How can a small helical protein grip a surface that offers little but backbone and small polar groups in one place, and hydrophobic side chains in another? That is the problem posed by this site on a PTS EIIB type-2 domain-containing protein from the Terrabacteria group, where loops containing glycine and serine lie beside helices bearing tyrosine, isoleucine and leucine.

The target sequence: MKRIIVACGSGVATSNVAAEKLRNLLREQGYHNVDVRAVDIKSLEAEAKVADLLVSITPYAIRDKELPIPSINGIPLLTGVGTADVIQQIKQILKL

The starting design, a 91-residue minibinder: SALDEIRAFIAQLPPAIRKAFTNYVNKIEAQGDVKSPEARELIREVVDLSSPIIRKARKEMKKRGIHEPKLNGIDVNVVQRIKDILEDLLN

The predicted pose of the binder on its target:
């Protein structure tokens, strides 16, 4: 099972919105064995140790962090513009 | 105030985006001084959020031949105005 964490500097509520959007998009394409979790940015470093990919809504907020997993820009999950590109990046990184 | 003006523009945005910007404005107001280092970092985070929203929407509108400044309920001029006000607060 692959584990994706979603983080946003504005708060966990925004991360939850983006995470729910991502779960639905992955399910629509038949990817049901992917765990998507919204995390508090304060917990990000701990959560990244047990995750496979970070989807960041606010990359500036994490610009100075060294994380053991790749990260991608998740703003399209918030806007609805360009979501296919986000899914394609996830599939490539996680080899889905 | 600048933050009151920004909230009025935020109200014109779709729910998910409105929530993100509102949360940031609330955090900035909680600092008590928009010139503080803490407030300026938060303002910079919102500017960095705004820029790719504008850029990606404009790129897609040009690609699709859309002449109105709005895509998926997002009025790009409104986001641009929010970004401009925030940048003015940094200087």
């Amino acid at each position: 099972m692959k584990r994706i964490i979603v983080a946003c500097g504005s708060g966990v509520a925004t991360s939850n919105v983006a995470a729910e959007k991502l779960r639905n998009l992955l399910r629509e394409q038949g990817y049901h064995n992917v765990d998507v979790r919204a995390v508090d940015i304060k917990s990000l470093e701990a959560e990244a140790k047990v995750a496979d990919l970070l989807v960041s809504i606010t990359p500036y907020a994490i610009r100075d962090k060294e994380l053991p997993i790749p990260s991608i820009n998740g703003i399209p999950l918030l806007t609805g513009v360009g979501t296919a590109d986000v899914i394609q990046q996830i599939k490539q990184i996680l080899k889905l | 105030s600048a933050l009151d003006e920004i909230r009025a523009f935020i109200a014109q945005l779709p729910p998910a985006i409105r929530k993100a910007f509102t949360n940031y404005v609330n955090k900035i107001e909680a600092q008590g001084d928009v010139k503080s280092p803490e407030a300026r970092e938060l303002i910079r985070e919102v500017v960095d959020l705004s820029s790719p929203i504008i850029r990606k929407a404009r790129k897609e509108m040009k690609k699709r031949g859309i002449h109105e400044p709005k895509l998926n309920g997002i009025d790009v001029n409104v986001v641009q105005r929010i970004k401009d006000i925030l940048e003015d607060l940094l200087n």

All structures and changes in binding described here are computed predictions, and none has been checked by measurement. Mutations are always in the binder, and each variant is compared with the baseline, the best design up to that point.

Q: Suppose Y24T is introduced into the binder. What happens to its binding?

A: It is predicted to weaken. Y24, on binder helix 2, lies against target G9, S10 and T58 and hydrogen-bonds to the S10 backbone. With threonine there, the binder cannot be placed reliably on the target. The short, branched side chain probably cannot span the space the ring fills.

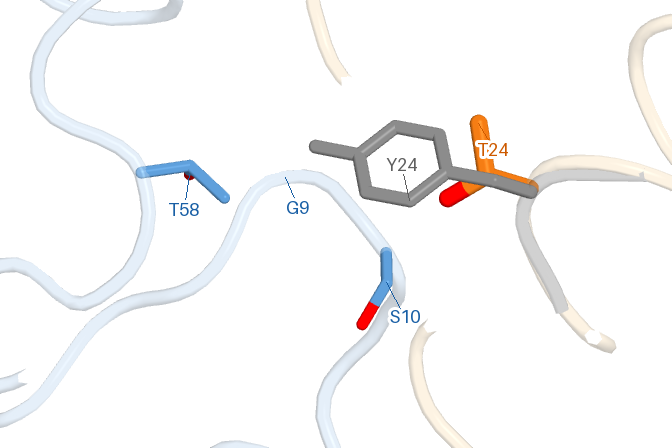
Y24T laid onto the earlier design's pose, with the old side chain in gray, the new one in orange and target G9, S10 and T58 in blue. Each close-up shows one of several predicted models, with close polar atoms joined by dashes; the text follows the consensus of the predictions, so the two can differ.

Q: Is complex formation favoured or disfavoured by A16M/Y24F?

A: Disfavoured, according to the prediction. Binder A16, also on helix 2, only grazes target V17 and L78, and methionine adds bulk there. Phenylalanine keeps the ring at position 24 but lacks the hydroxyl for a hydrogen bond to target S10. The modelled complex is uncertain, and either mutation could be responsible.

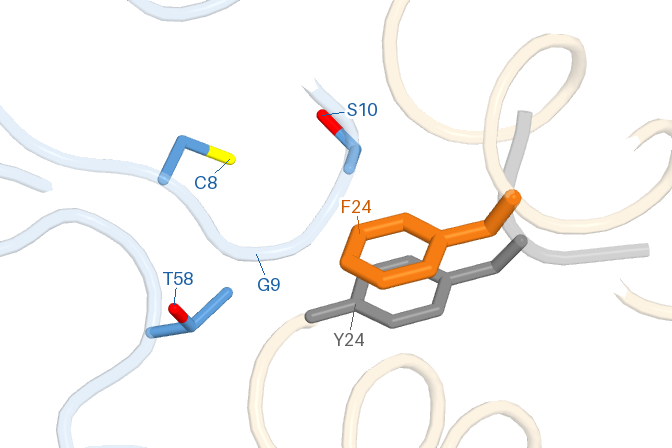
Y24F beside target C8, G9, S10 and T58.

Q: Does the I17T variant bind less or more avidly than the baseline?

A: Less avidly, in the model. Binder I17 rests against target T79 from helix 2, and the variant yields no dependable arrangement. A smaller, polar side chain may suit this largely nonpolar patch poorly.

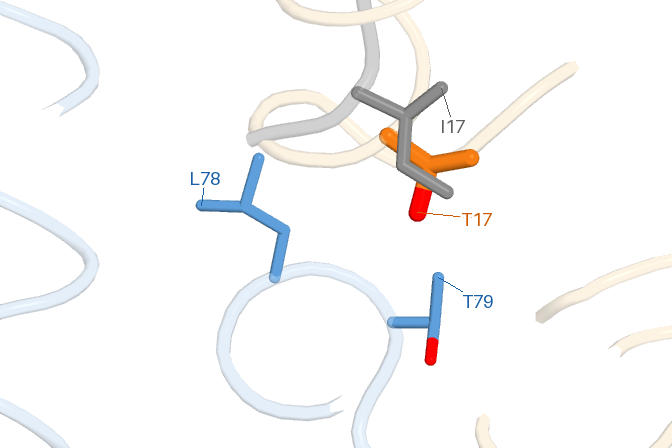
I17T with target L78 and T79.

Q: What, in short, is the binding consequence of N23Q?

A: Reduced predicted binding. N23, on binder helix 2, touches target S10. Glutamine carries the same amide one carbon farther out, which may be too long beside this loop, though the variant's placement is too uncertain to show it.

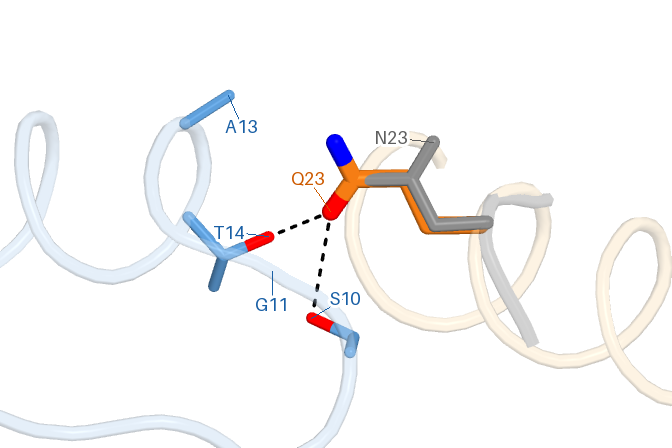
N23Q near target S10, G11, A13 and T14.

Q: Does K19L compromise binding relative to the baseline?

A: No, it is a large predicted improvement. K19, on binder helix 2, has no consistent partner on the target, whereas leucine settles against target A13. Binder I17 also gains contact with target L78. Replacing a flexible, charged side chain with a hydrophobic one plausibly extends the nonpolar interface over the alanine's methyl group. K19L is carried forward as the new baseline.

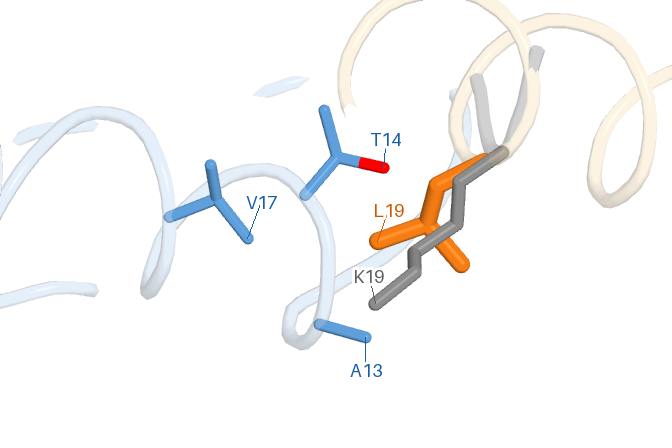
K19L with target A13, T14 and V17.

Q: In the computational model, does E60R tighten or loosen the complex?

A: It loosens the complex. Position 60, on binder helix 3, touches target V81 as either glutamate or arginine. The charge is reversed, but the contacts do not explain the loss.

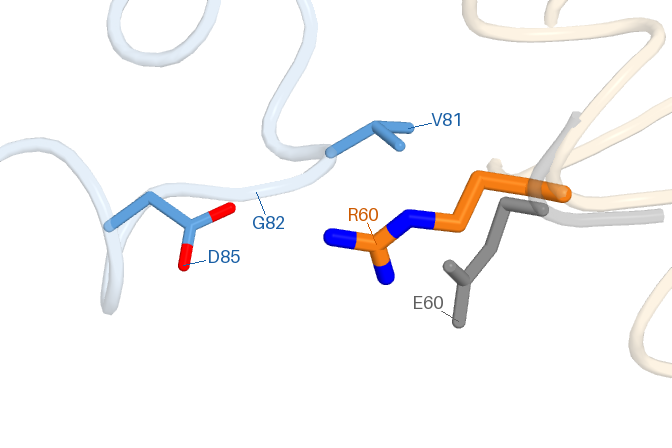
E60R near target V81, G82 and D85.

Q: Suppose the binder carries A16Y/E45I. How does its binding respond?

A: It is expected to weaken greatly. In the baseline, binder A16 sits against target L78, and E45 on helix 3 meets target Y60 and A61. The variant has no trustworthy placement. Tyrosine may crowd a space suited to alanine, or isoleucine may fit poorly where glutamate lay, but the two effects cannot be separated.

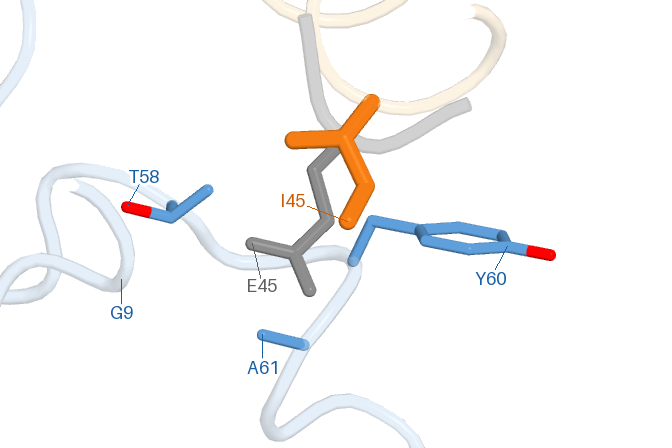
E45I with target G9, T58, Y60 and A61.

Q: Does A16S/N23R favour or disfavour complex formation?

A: It strongly disfavours it in the prediction. Binder S16 keeps the contact with target L78 and adds a hydrogen bond to its backbone, while R23 reaches target A13 as well as S10. Binder I17, however, loses its contact with L78. Burying polar groups costs them their water, and the new contacts may not repay that cost. Neither mutation can be blamed alone.

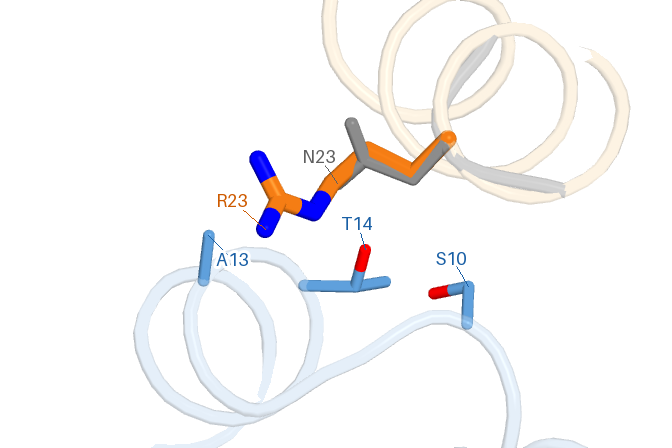
N23R beside target S10, A13 and T14.

Q: Is the Y24A variant expected to bind more or less avidly than the baseline?

A: Far less avidly. In this baseline, binder Y24 still covers target G9, S10 and T58. Alanine leaves only a methyl group, and the binder no longer finds a well-defined position. The broad ring appears to be an anchor against the glycine-containing loop.

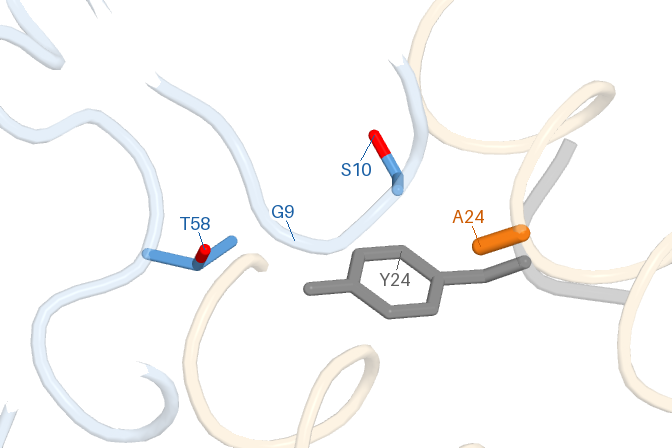
Y24A with target G9, S10 and T58.

Q: How would you summarise the effect of Y24N?

A: Greatly reduced predicted binding. Asparagine touches target S10 and hydrogen-bonds to it, but gives up the tyrosine's contacts with G9 and T58. Farther away, binder A16 parts from target L78, and binder L49 from target I75. It seems that a hydrogen bond cannot stand in for the ring, which may also help seat both helices.

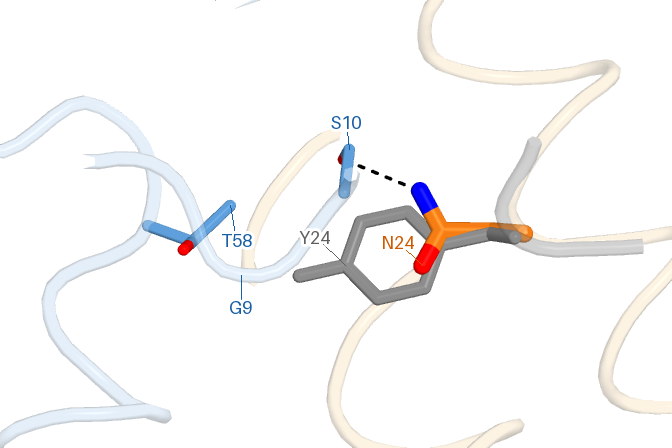
Y24N beside target G9, S10 and T58.

Q: Is binding compromised by I17V/A57L?

A: No, it is predicted to improve. Valine at binder position 17 preserves the isoleucine's contacts with target L78 and T79. On helix 3, A57 has no lasting contact, while leucine reaches target V81. That added hydrophobic contact is a plausible source of the gain, although neither mutation is tested alone. Both join K19L in the baseline.

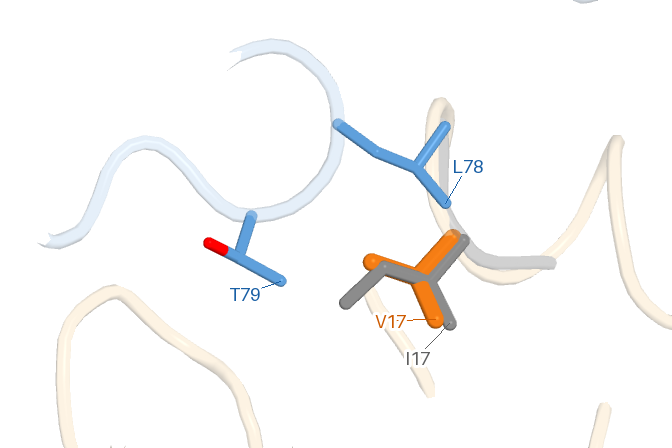
I17V with target L78 and T79.

Q: Does P52R tighten or loosen the modelled complex?

A: It tightens it. P52, on binder helix 3, touches target I75, and arginine keeps that contact while extending to target P59. Its longer reach may help, as may the removal of a proline, which cannot donate a helical backbone hydrogen bond. P52R is carried into the baseline.

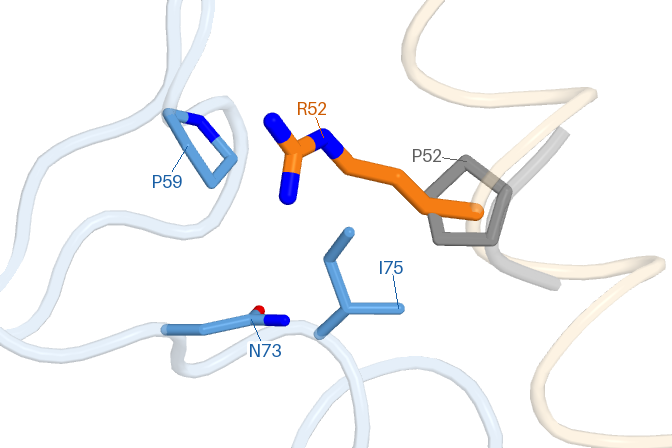
P52R near target P59, N73 and I75.

Q: Suppose F21L/R44K is introduced. What happens to binding?

A: The prediction shows little change. Binder position 21, on helix 2, makes no regular contact with the target as either residue. On helix 3, lysine lies against target Y60 as R44 does, offering a similarly long, positive side chain. Binder A20 picks up a contact with target T14 without evident benefit, and the baseline stays as it is.

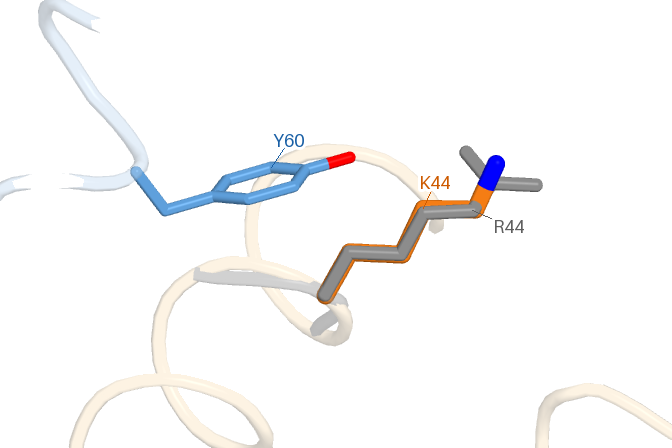
R44K beside target Y60.

Q: Is formation of the complex favoured or disfavoured by L19D?

A: Disfavoured, in the model. Aspartate gives up the leucine's contact with target A13, and binder A16 loses touch with target L78. Both lysine and aspartate fare worse than leucine here, which suggests that the position calls for nonpolar surface more than for either charge.

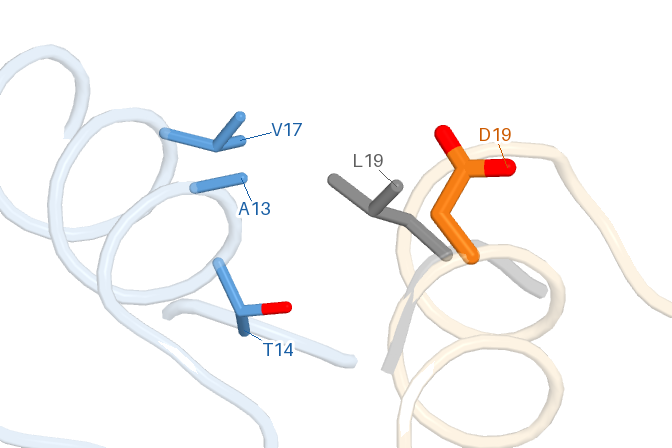
L19D with target A13, T14 and V17.

Q: Does R44Y/E45I bind the target less or more avidly than the baseline?

A: Far less avidly, by prediction. In the baseline, binder R44 and E45 both meet target Y60, and E45 also meets A61. The variant sits differently on the target, with Y44 against target P59 and I75, and I45 against I75. The more hydrophobic pair may prefer that patch at the expense of the original fit. E45I features in both this loss and that of A16Y/E45I, which is suggestive but does not isolate it.

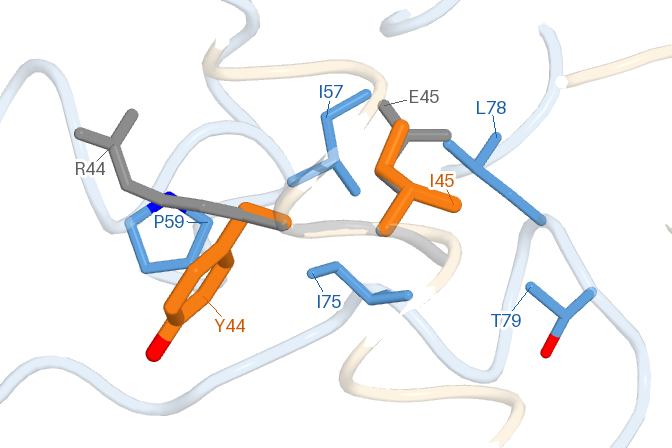
R44Y/E45I with the old binder laid onto the new pose, showing target I57, P59, I75, L78 and T79.

Q: In brief, what does R52Q do to binding?

A: Predicted binding is essentially unaltered. Glutamine keeps target I75, lets go of P59 and hydrogen-bonds to N73. Binder L49 gains contacts with target T58 and L78, while binder K56 gains target I75 but loses its salt bridge to target D85. These changes appear to balance, and the baseline keeps R52.

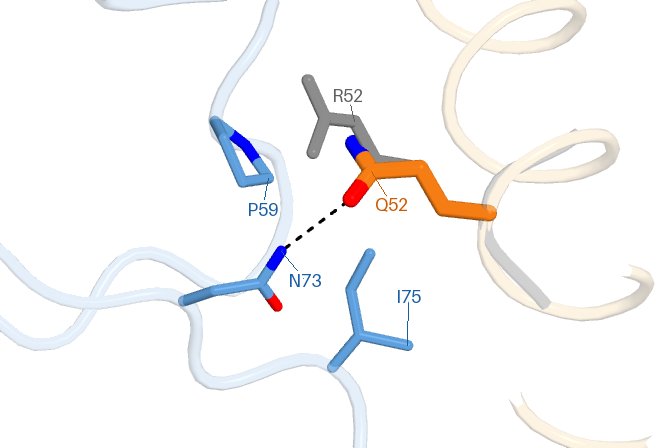
R52Q near target P59, N73 and I75.

Q: Does R52L compromise binding compared with the baseline?

A: Yes, it is predicted to. Leucine touches target P59 and I75 just as arginine does, but contacts shift elsewhere. Binder Y24 and K27 gain hydrogen bonds to the backbone of target S10, and binder E41 meets target Y60. Meanwhile, binder Y24, K27 and E45 lose their packing against target T58, S10 and A61, respectively. Since glutamine is tolerated, position 52 may prefer a long side chain with a polar tip, though the contacts give no clear cause.

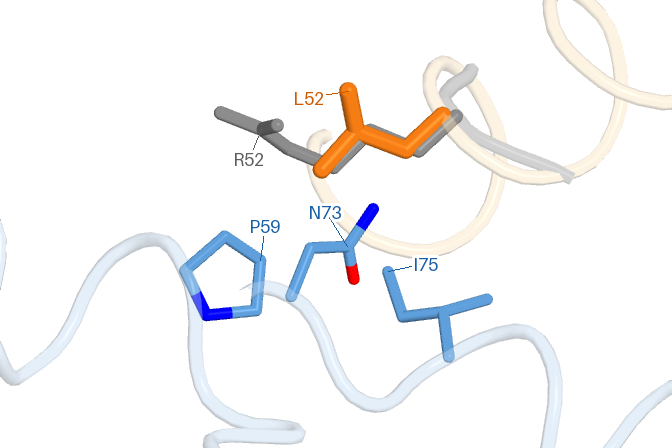
R52L with target P59, N73 and I75.

Q: In the model, is the complex tighter or looser with N23D?

A: Neither, as it holds about equally well. Aspartate touches target S10 as asparagine does, while binder A20 gains target T14 and binder A16 loses target L78. Aspartate is close to asparagine in size, so the contrast with glutamine suggests that length matters here. The baseline keeps N23.

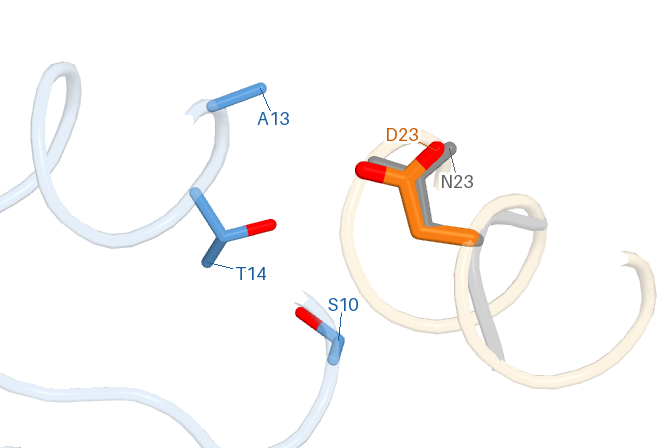
N23D beside target S10, A13 and T14.

Q: Which design comes out best overall?

A: The one carrying I17V/K19L/P52R/A57L. It is predicted to bind far better than the starting design, and its interface is modelled with confidence.

Its sequence: SALDEIRAFIAQLPPAVRLAFTNYVNKIEAQGDVKSPEARELIREVVDLSSRIIRKLRKEMKKRGIHEPKLNGIDVNVVQRIKDILEDLLN

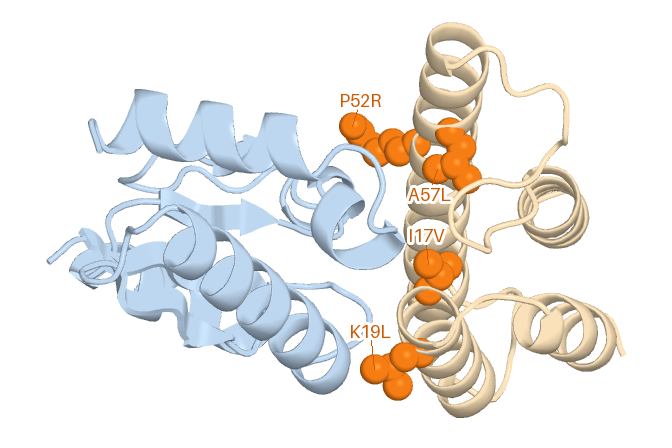
The whole final complex, with the target in pale blue, the binder in pale orange and the side chains that differ from the start as orange spheres.

Q: What does this target want from a binder?

A: On binder helix 2, the predictions favour tyrosine at 24, spread over target G9, S10 and T58, with K27 nearby hydrogen-bonding to the G9 backbone. They favour a short asparagine or aspartate at 23 beside target S10, leucine at 19 against target A13, and valine or isoleucine at 17 against target L78 and T79. Alanine remains the safest choice at 16, although its replacements appear only alongside other mutations.

On binder helix 3, the favoured design surrounds target Y60 with the charged side chains of R44, E45 and D48, and pairs E41 with target R63. Lysine also seems acceptable at 44, and arginine or glutamine suits 52 beside target I75. Binder L49, I53 and L57, together with loop residues L71 and I74, give hydrophobic cover to target I75, T79 and V81. Binder K56 forms a salt bridge with target D85, and binder N72 hydrogen-bonds to the T79 backbone, though neither position is varied here.

The predictions argue against small side chains at 24, longer ones at 23, threonine at 17, charge at 19, proline or leucine at 52, arginine at 60, and making 44 and 45 hydrophobic together. Overall they favour keeping the aromatic anchor and extending nonpolar contact where the target offers a nonpolar partner, and they give little reason to trade that packing for an extra hydrogen bond.